A nanobody against a fungal N-terminal domain-containing protein

The target, from leotiomyceta and possibly one domain of a longer protein, had this sequence: MVVPAFGFSVGDFIAAIELCAKVGKSLRTVGGASDDYQHVAIELEGLQLALARLQALEPTESNVSQVNAIRGMALACRLPLQEFLTKIQTYESQMGPWAASSLKGAGKKAKWAVFITQDVQKLRGMVSAKVWSINLLLATHAS

The starting binder was a 113-residue nanobody: DVQLQASGGGSVQAGGSLRLSCVASQNISSFLLVGWYRQVPGSQRERVALILLPEPHYAGSVEGRFTISRDNAKNSIYLQMNNLKPEDSAVYYCRAMNGDDYWGQGTQVTVSS

The predicted pose of the binder on its target:
Amino acid sequence: MVVPAFGFSVGDFIAAIELCAKVGKSLRTVGGASDDYQHVAIELEGLQLALARLQALEPTESNVSQVNAIRGMALACRLPLQEFLTKIQTYESQMGPWAASSLKGAGKKAKWAVFITQDVQKLRGMVSAKVWSINLLLATHAS
Amino acid sequence: DVQLQASGGGSVQAGGSLRLSCVASQNISSFLLVGWYRQVPGSQRERVALILLPEPHYAGSVEGRFTISRDNAKNSIYLQMNNLKPEDSAVYYCRAMNGDDYWGQGTQVTVSS
């Protein structure tokens, strides 16, 4: 019997991957043609893949503590992802797909530009840090 | 946009077998997560079996009895269900995710004692 580590179940990884998908969907809904939004969606797909690979990693006796620590740190992405999702879904509900296409005026775009600069860059930093930590572990484990 | 079409449900007696199929409208061979969930009325949809690249994972209640598989050439996912029990009766939904999250319409499985 394999004893799964508490807080590191397949369900935890699925939930994190689901949050990435929801954030990406909301970004596509409200971001339109913005290159920054498209880059973030691609980066979120990278995080999804990294999380899946981290979940699938089979620890050894010599590295199980490190693997568990990295899994816990990686799954902490759920909090900032949920916070961002709440913010972008609030904005999405105010804009709507048809309202966004018809409301390309300067005021709406200026508000989005501020949102993109502040919250999106914070999200990208978090995503990059998690992907780097996971991929480093995967690379050292494979050797 | 990916459409998923589930089939293979039906009525069987306890101890019987069924094979569920889910055909995708596009290539899903690189999809991160493909799998099967089930729901009885009044309950939340629950995970049954999935492939979270690359390994299959099963709910404890079905482990040893159900087998998930994938045929990339046919853009299909399968659930082989053996030794069925009345508590396995539910609507079974297939799911596929890669960036976006897609669900099938479901197929009814009914197991009578």

The site lay on target helices. It offered hydrophobic side chains (V10, I14, A15, I17, A21, L49, A52, A56), charged ones (E18, K25, R28, E45, R53) and the polar Q48 and Q55. The nanobody met it with all three CDR loops and part of its framework. Residues are numbered sequentially along each chain, without an antibody scheme.

All structures and effects described here came from computation, and none was measured in an experiment. Each mutant was compared with its parent, the best design up to that point. Mutations are always in the binder, and they came in pairs, so an outcome belongs to the pair.

The first mutant combined M97->F and N98->T in CDR3. M97 had packed on target I17, E18 and A21, while N98 had no steady contact. Predicted binding showed a loss relative to the parent. F97 kept target E18 and A21 but missed I17, T98 made no lasting contact, and binder R95 stopped packing on E18. A rigid ring may have suited this spot less well than a flexible chain.

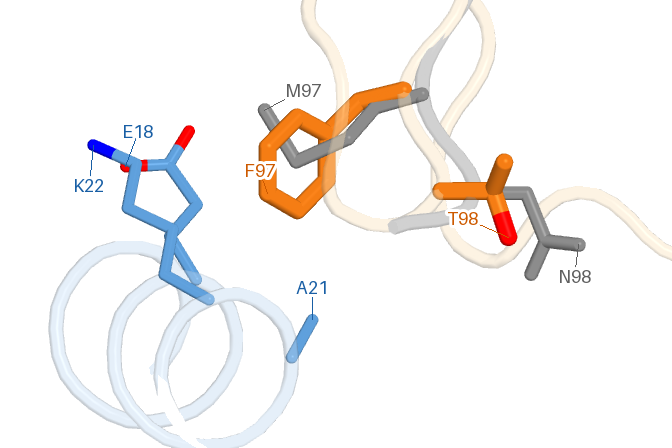
M97->F and N98->T near target E18, A21 and K22, with the old binder laid onto the new pose; old side chains are gray, new ones orange and target residues blue. Dashes in these pictures mark polar contacts in a single prediction; the description keeps to bonds found in a majority of the models.

Next, L50->V in CDR2 accompanied M97->S. L50 had rested on target I14, and M97 on I17, E18 and A21. Modelled binding was severely impaired. No reliable pose emerged, so there were no new contacts to read. Both replacements were smaller, which plausibly left the hydrophobic surface poorly covered.

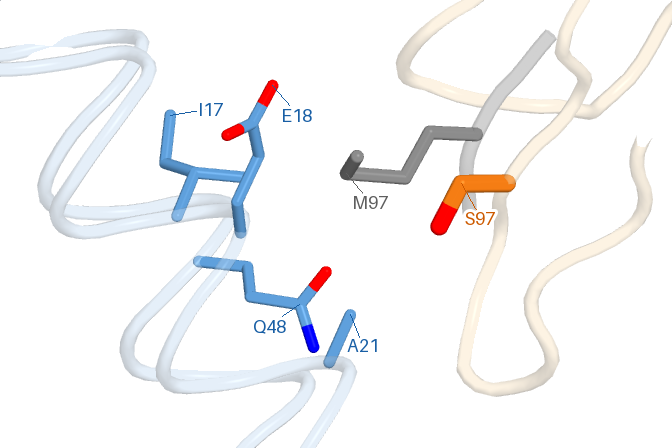
M97->S with target I17, E18, A21 and Q48.

L50->F and M97->K changed the same positions, over target I14 and the I17, E18 and A21 patch. The pair appeared to weaken predicted binding greatly, and the binder could not be placed with confidence. Lysine might have paired with target E18, but it also brought a charge toward I17 and A21, while phenylalanine may have crowded I14.

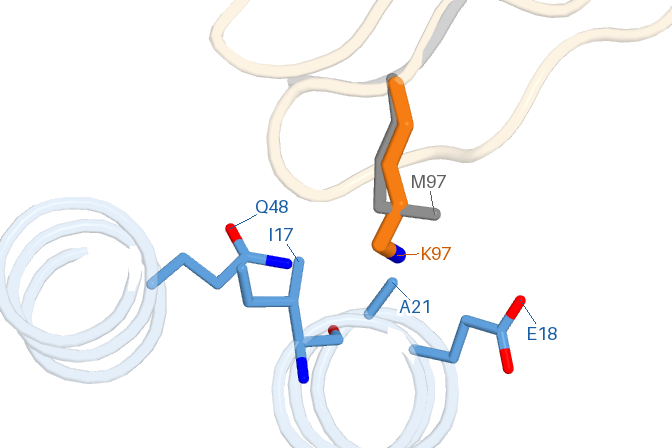
M97->K laid onto the parent's pose, with target I17, E18, A21 and Q48.

L33->Q in CDR1 came with G99->Y in CDR3. L33 had packed on target I14, and the G99 backbone had hydrogen-bonded to target Q48. Basically, these pushed computed binding downward. Q33 only grazed target I14, I17 and E18. Y99 packed on target R28 and E45 and hydrogen-bonded to E45, but the bond to Q48 was gone. The new contacts apparently did not repay those losses.

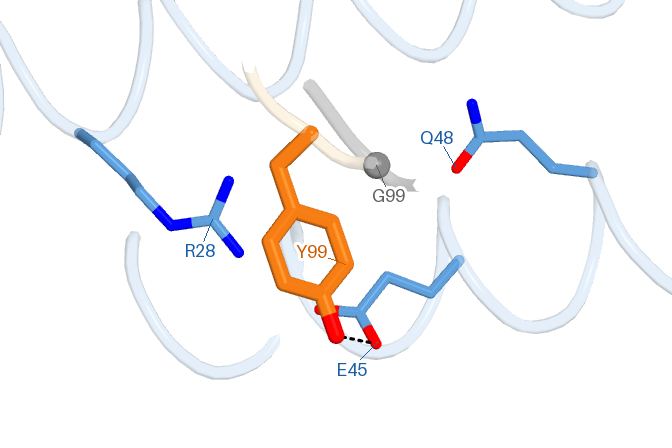
G99->Y with target R28, E45 and Q48.

L52->D and L53->A altered neighbors in CDR2. L52 had lain against target I17, A52 and Q55, whereas L53 only brushed L49 and A52. The prediction was a large loss relative to the parent, with no dependable pose. Burying a carboxylate against hydrophobic residues is costly, making D52 the likelier culprit.

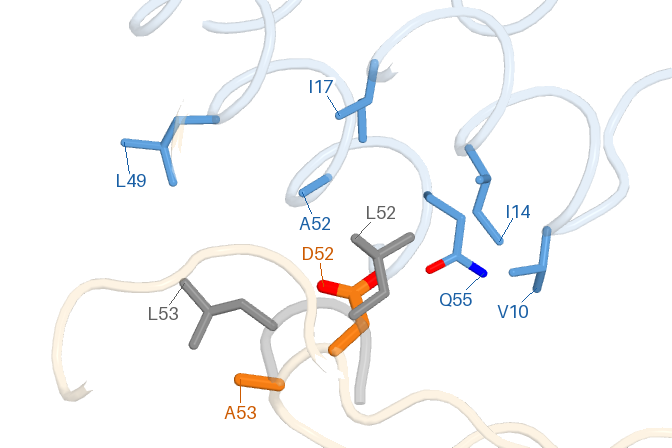
L52->D and L53->A laid onto the parent's pose, with target V10, I14, I17, L49, A52 and Q55.

L33->V and D100->Y replaced the leucine on target I14 and the aspartate salt-bridged to target R28. Predicted binding was roughly preserved. V33 just reached target I17, while Y100 packed on G24, R28 and A41. Binder D1 took up a salt bridge with R28, and framework residues Y37 and R47 gained a hydrogen bond and a salt bridge, respectively, to target E18. These gains may have offset the lost packing of binder L32 on I17 and binder R95 on E18.

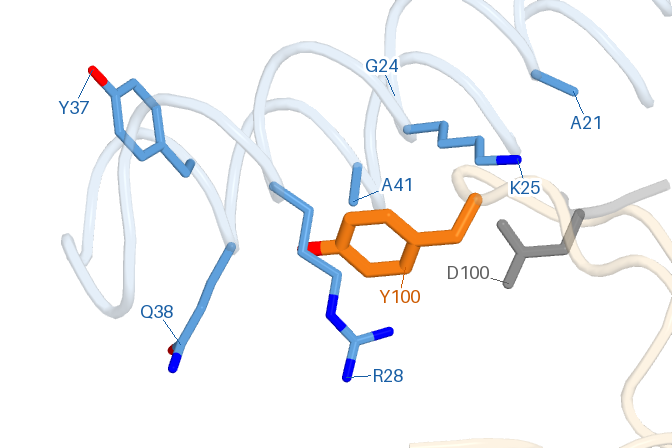
D100->Y with target A21, G24, K25, R28, Y37, Q38 and A41.

L50->W and L52->T exchanged the leucines covering target I14 and target I17, A52 and Q55. Together they appeared to impair modelled binding severely, leaving no credible pose. Tryptophan is much bulkier than leucine and threonine shorter and more polar, so either could have spoiled a close fit.

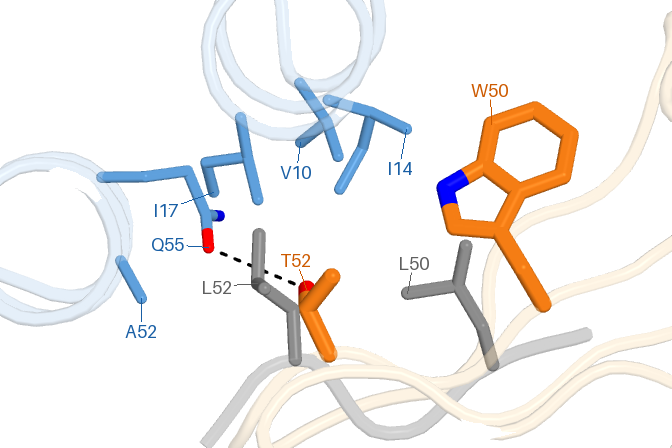
L52->T and L50->W with target V10, I14, I17, A52 and Q55.

H57->Y in CDR2 was paired with G99->F. H57 had packed on target V10, and G99 had made its backbone bond to Q48. In essence, computed binding stayed where it was. Y57 moved to target I14, and F99 packed on G24, R28, A41, L44 and E45 while keeping the Q48 bond, which binder N98's backbone joined. However, binder L32 left target I17 and binder L52 left target A52. Packing at the edge seems to have been traded for packing at the center.

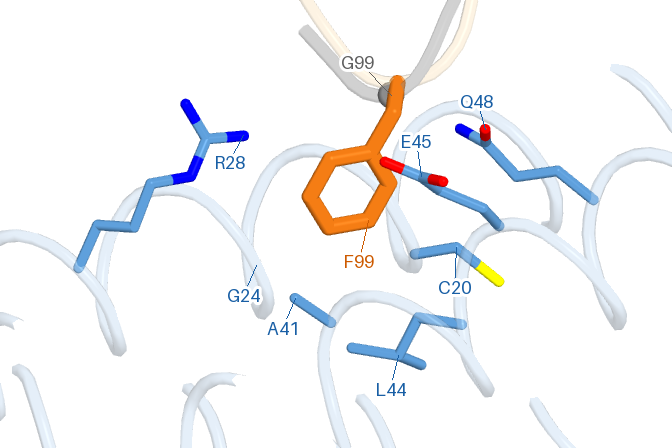
G99->F with target C20, G24, R28, A41, L44, E45 and Q48.

R95->I and D100->R changed the CDR3 residues salt-bridged to target E18 and R28, respectively. The computed result was approximate parity with the parent. The binder adopted a different pose, with I95 skimming target I42 and R100 skimming E43 and S128. Repulsion between R100 and target R28 may have encouraged the move, but such faint contacts did not explain the parity.

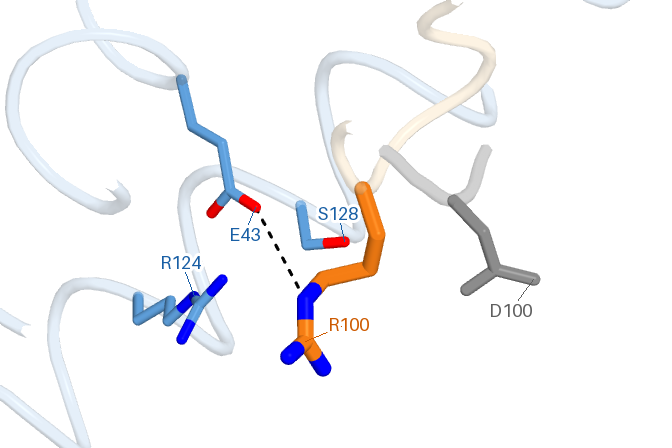
D100->R with target E43, R124 and S128, the old binder laid onto the new pose.

L52->I and D100->T replaced the leucine on target I17, A52 and Q55 and the partner of target R28. Expected binding was heavily impaired. I52 packed on target I14 and A52, and T100 hardly reached R28. Binder L32 also lost I17, although binder Y37 gained a hydrogen bond to E18. Isoleucine branches closer to the backbone than leucine, so shape may have mattered here, along with the missing salt bridge.

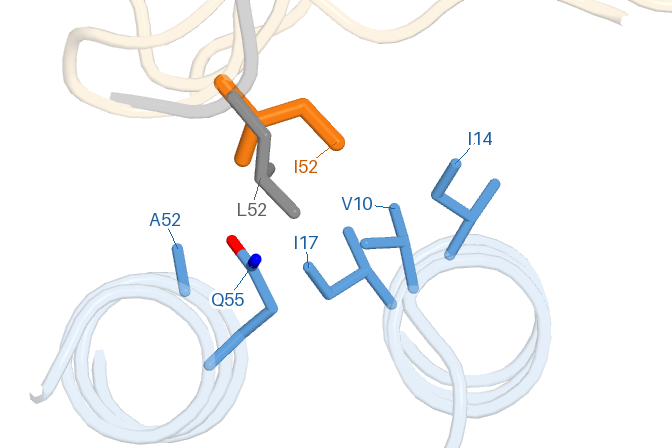
L52->I with target V10, I14, I17, A52 and Q55.

E55->Q in CDR2 came with R95->S. Binder E55 had no steady contact, while R95 had packed on and salt-bridged to target E18. The pair appeared to improve predicted binding, and this mutant became the parent. Neither new residue held on to the target, but the pose shifted. Binder Y37 hydrogen-bonded to E18, binder R47 salt-bridged to it, and L33 gained target I17, while L52 lost target A52. Removing the long arginine may have let the framework reach E18. Those framework bonds had appeared before without a net gain, however, and removing the E55 charge could also have helped.

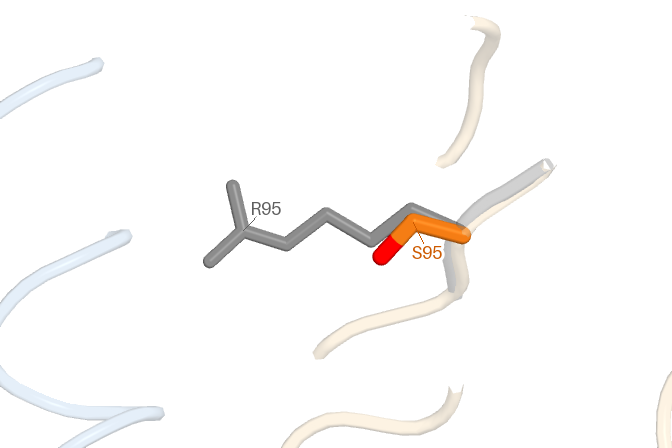
R95->S, the old binder laid onto the new pose, with no target residue close enough to be drawn.

On this parent, L33->Y and G99->E replaced the leucine on target I14 and I17 and the glycine bonded to Q48. Put simply, they drove modelled binding far downward, and no trustworthy pose was found. Tyrosine may have been too large for its place, and glutamate would have brought a negative charge near target E45.

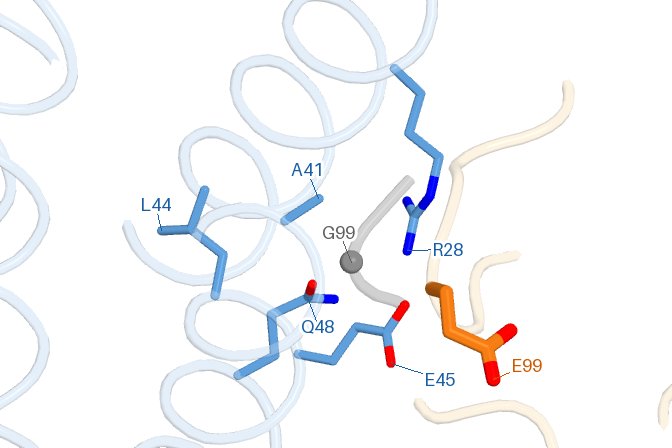
G99->E with target R28, A41, L44, E45 and Q48.

L53->Q and G99->D changed a leucine with no steady contact in this parent and the same Q48-bonded glycine. The outcome was a predicted loss. Q53 stayed clear of the target. D99 kept the backbone bond and salt-bridged to target R28, but sat close to the like charge of target E45, and binder D101 stopped packing on A21. Repulsion probably outweighed the new ion pair.

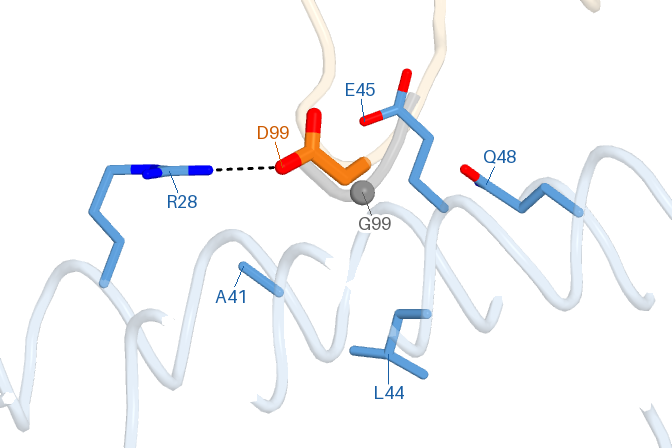
G99->D with target R28, A41, L44, E45 and Q48.

L32->F in CDR1 accompanied Y102->M in CDR3. L32 had packed on target I17, Q48, L49 and A52, and Y102 had grazed R28. Computed binding was impaired. F32 touched the same residues, and M102 made no steady contact. Binder R47 gained target A15 and binder L52 gained target A52 and Q55, but in CDR3, M97, N98 and D100 lost packing on target E18, E45 and K25, respectively. The larger ring may have tilted the binder, loosening that loop.

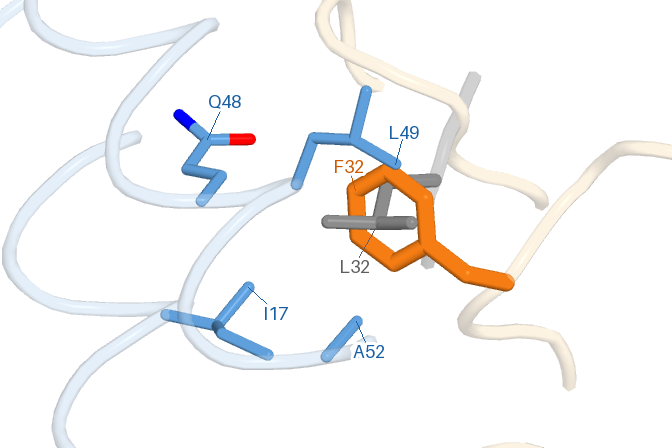
L32->F with target I17, Q48, L49 and A52.

D100->Q and D101->Y replaced adjacent aspartates. D100 had salt-bridged to target R28 and packed on K25, while D101 had salt-bridged to K25 and packed on it and A21. The pair appeared to reduce predicted binding. The pose changed, with Q100 brushing target S128 and Y101 packing on E43 and S128. The acidic pair had probably helped hold CDR3 at the target's basic patch.

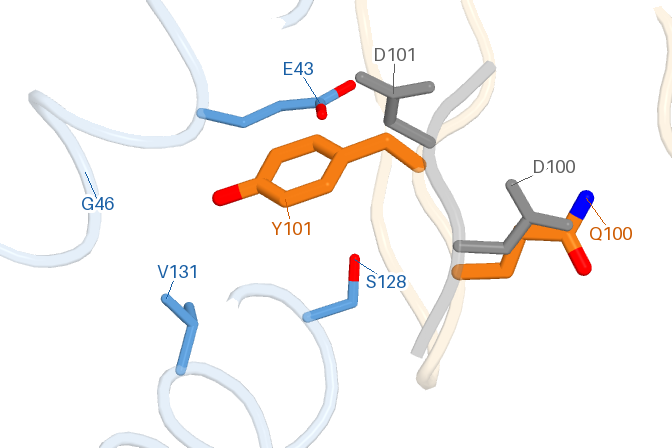
D101->Y and D100->Q with target E43, G46, S128 and V131, the old binder laid onto the new pose.

P54->N in CDR2 was combined with M97->L. P54 had no steady contact, and M97 now lay on target E18 and A21. Basically, these pushed expected binding upward, and the mutant became the parent. L97 packed on target I17 and A21, while N54 made no lasting contact. Binder R47, L52 and L53 gained target A15, Q55 and A52, respectively, while binder L33, N98 and D100 lost packing on I17, E45 and K25. Leucine plausibly fitted the hydrophobic patch better, though removing the proline may also have let CDR2 settle.

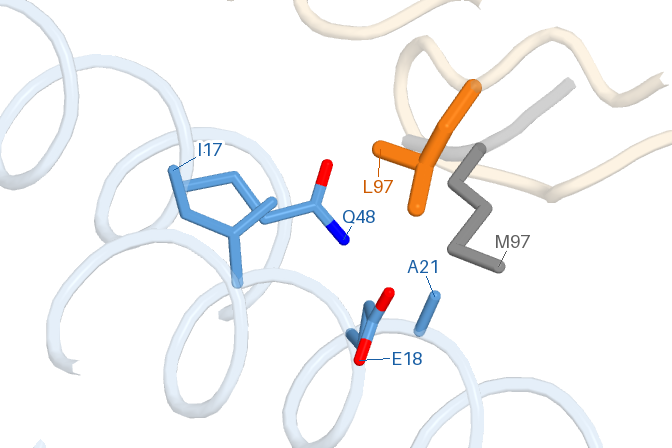
M97->L with target I17, E18, A21 and Q48.

L33->Y and L50->H then replaced leucines that both packed on target I14. The model gave a large loss relative to the parent. In a different pose, Y33 packed on target V10 and I14, while H50 hydrogen-bonded to target Q55 and packed on A56. Rings bearing polar groups apparently could not reproduce the leucines' fit around I14.

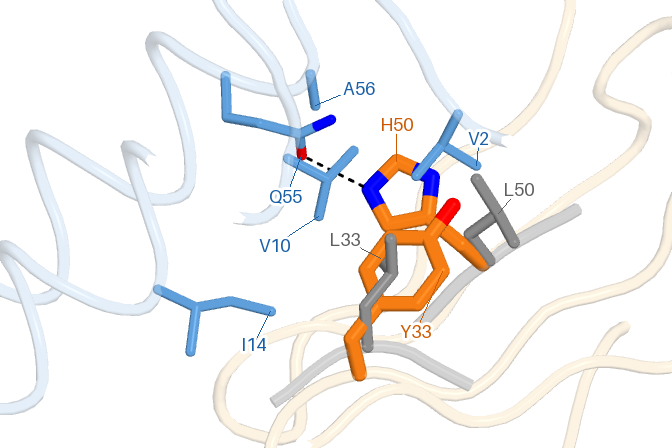
L33->Y and L50->H with target V2, V10, I14, Q55 and A56, the old binder laid onto the new pose.

L53->F and D100->G changed the leucine on target A52 and the aspartate paired with target R28. Predicted binding was impaired. F53 spread over target L49, A52 and R53, but G100 scarcely reached A21 and R28, and binder H57 lost I14. The broader packing seemingly did not make up for the lost salt bridge.

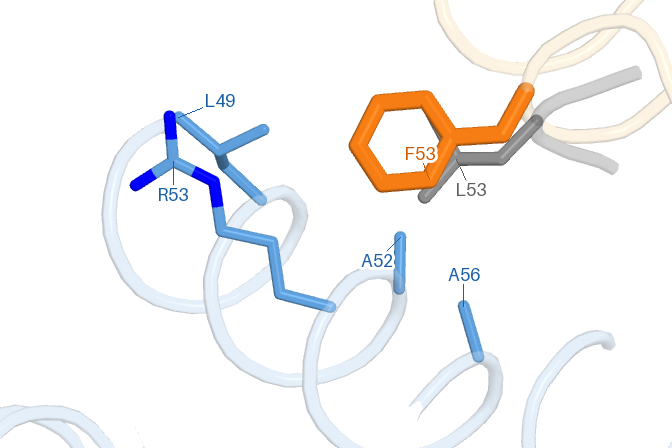
L53->F with target L49, A52, R53 and A56.

The best design overall carried P54->N, E55->Q, R95->S and M97->L. It had a confidently modelled interface and was predicted to bind far better than the start. Its sequence was: DVQLQASGGGSVQAGGSLRLSCVASQNISSFLLVGWYRQVPGSQRERVALILLNQPHYAGSVEGRFTISRDNAKNSIYLQMNNLKPEDSAVYYCSALNGDDYWGQGTQVTVSS

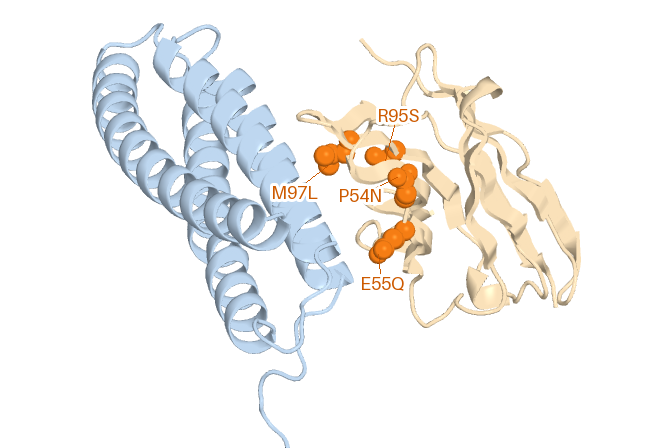
The final complex, with the target pale blue, the binder pale orange and the side chains that differ from the start as orange spheres.

The predictions favored leucines over the target's hydrophobic center: binder L33, L50 and L52 around I14, L52 and L97 on I17, and L97 on A21. Binder L32 covered target Q48 and L49, L53 covered A52, and H57 covered V10 and I14. Every mutant that changed binder L50 or L52 fared far worse, though always with another mutation present.

Around that center, the predictions favored matched polar partners. Binder Y37 and R47 served target E18, with a small serine at binder position 95. The G99 backbone bonded to target Q48, and D100 and D101 paired with target R28 and K25. Aromatic rings at binder positions 99 and 100 were sometimes tolerated but never came with a gain. The modelled results argued against charged or polar replacements for the central leucines, rings at binder positions 32, 33, 50 and 97, an acid at 99 beside target E45, and removing both CDR3 aspartates together.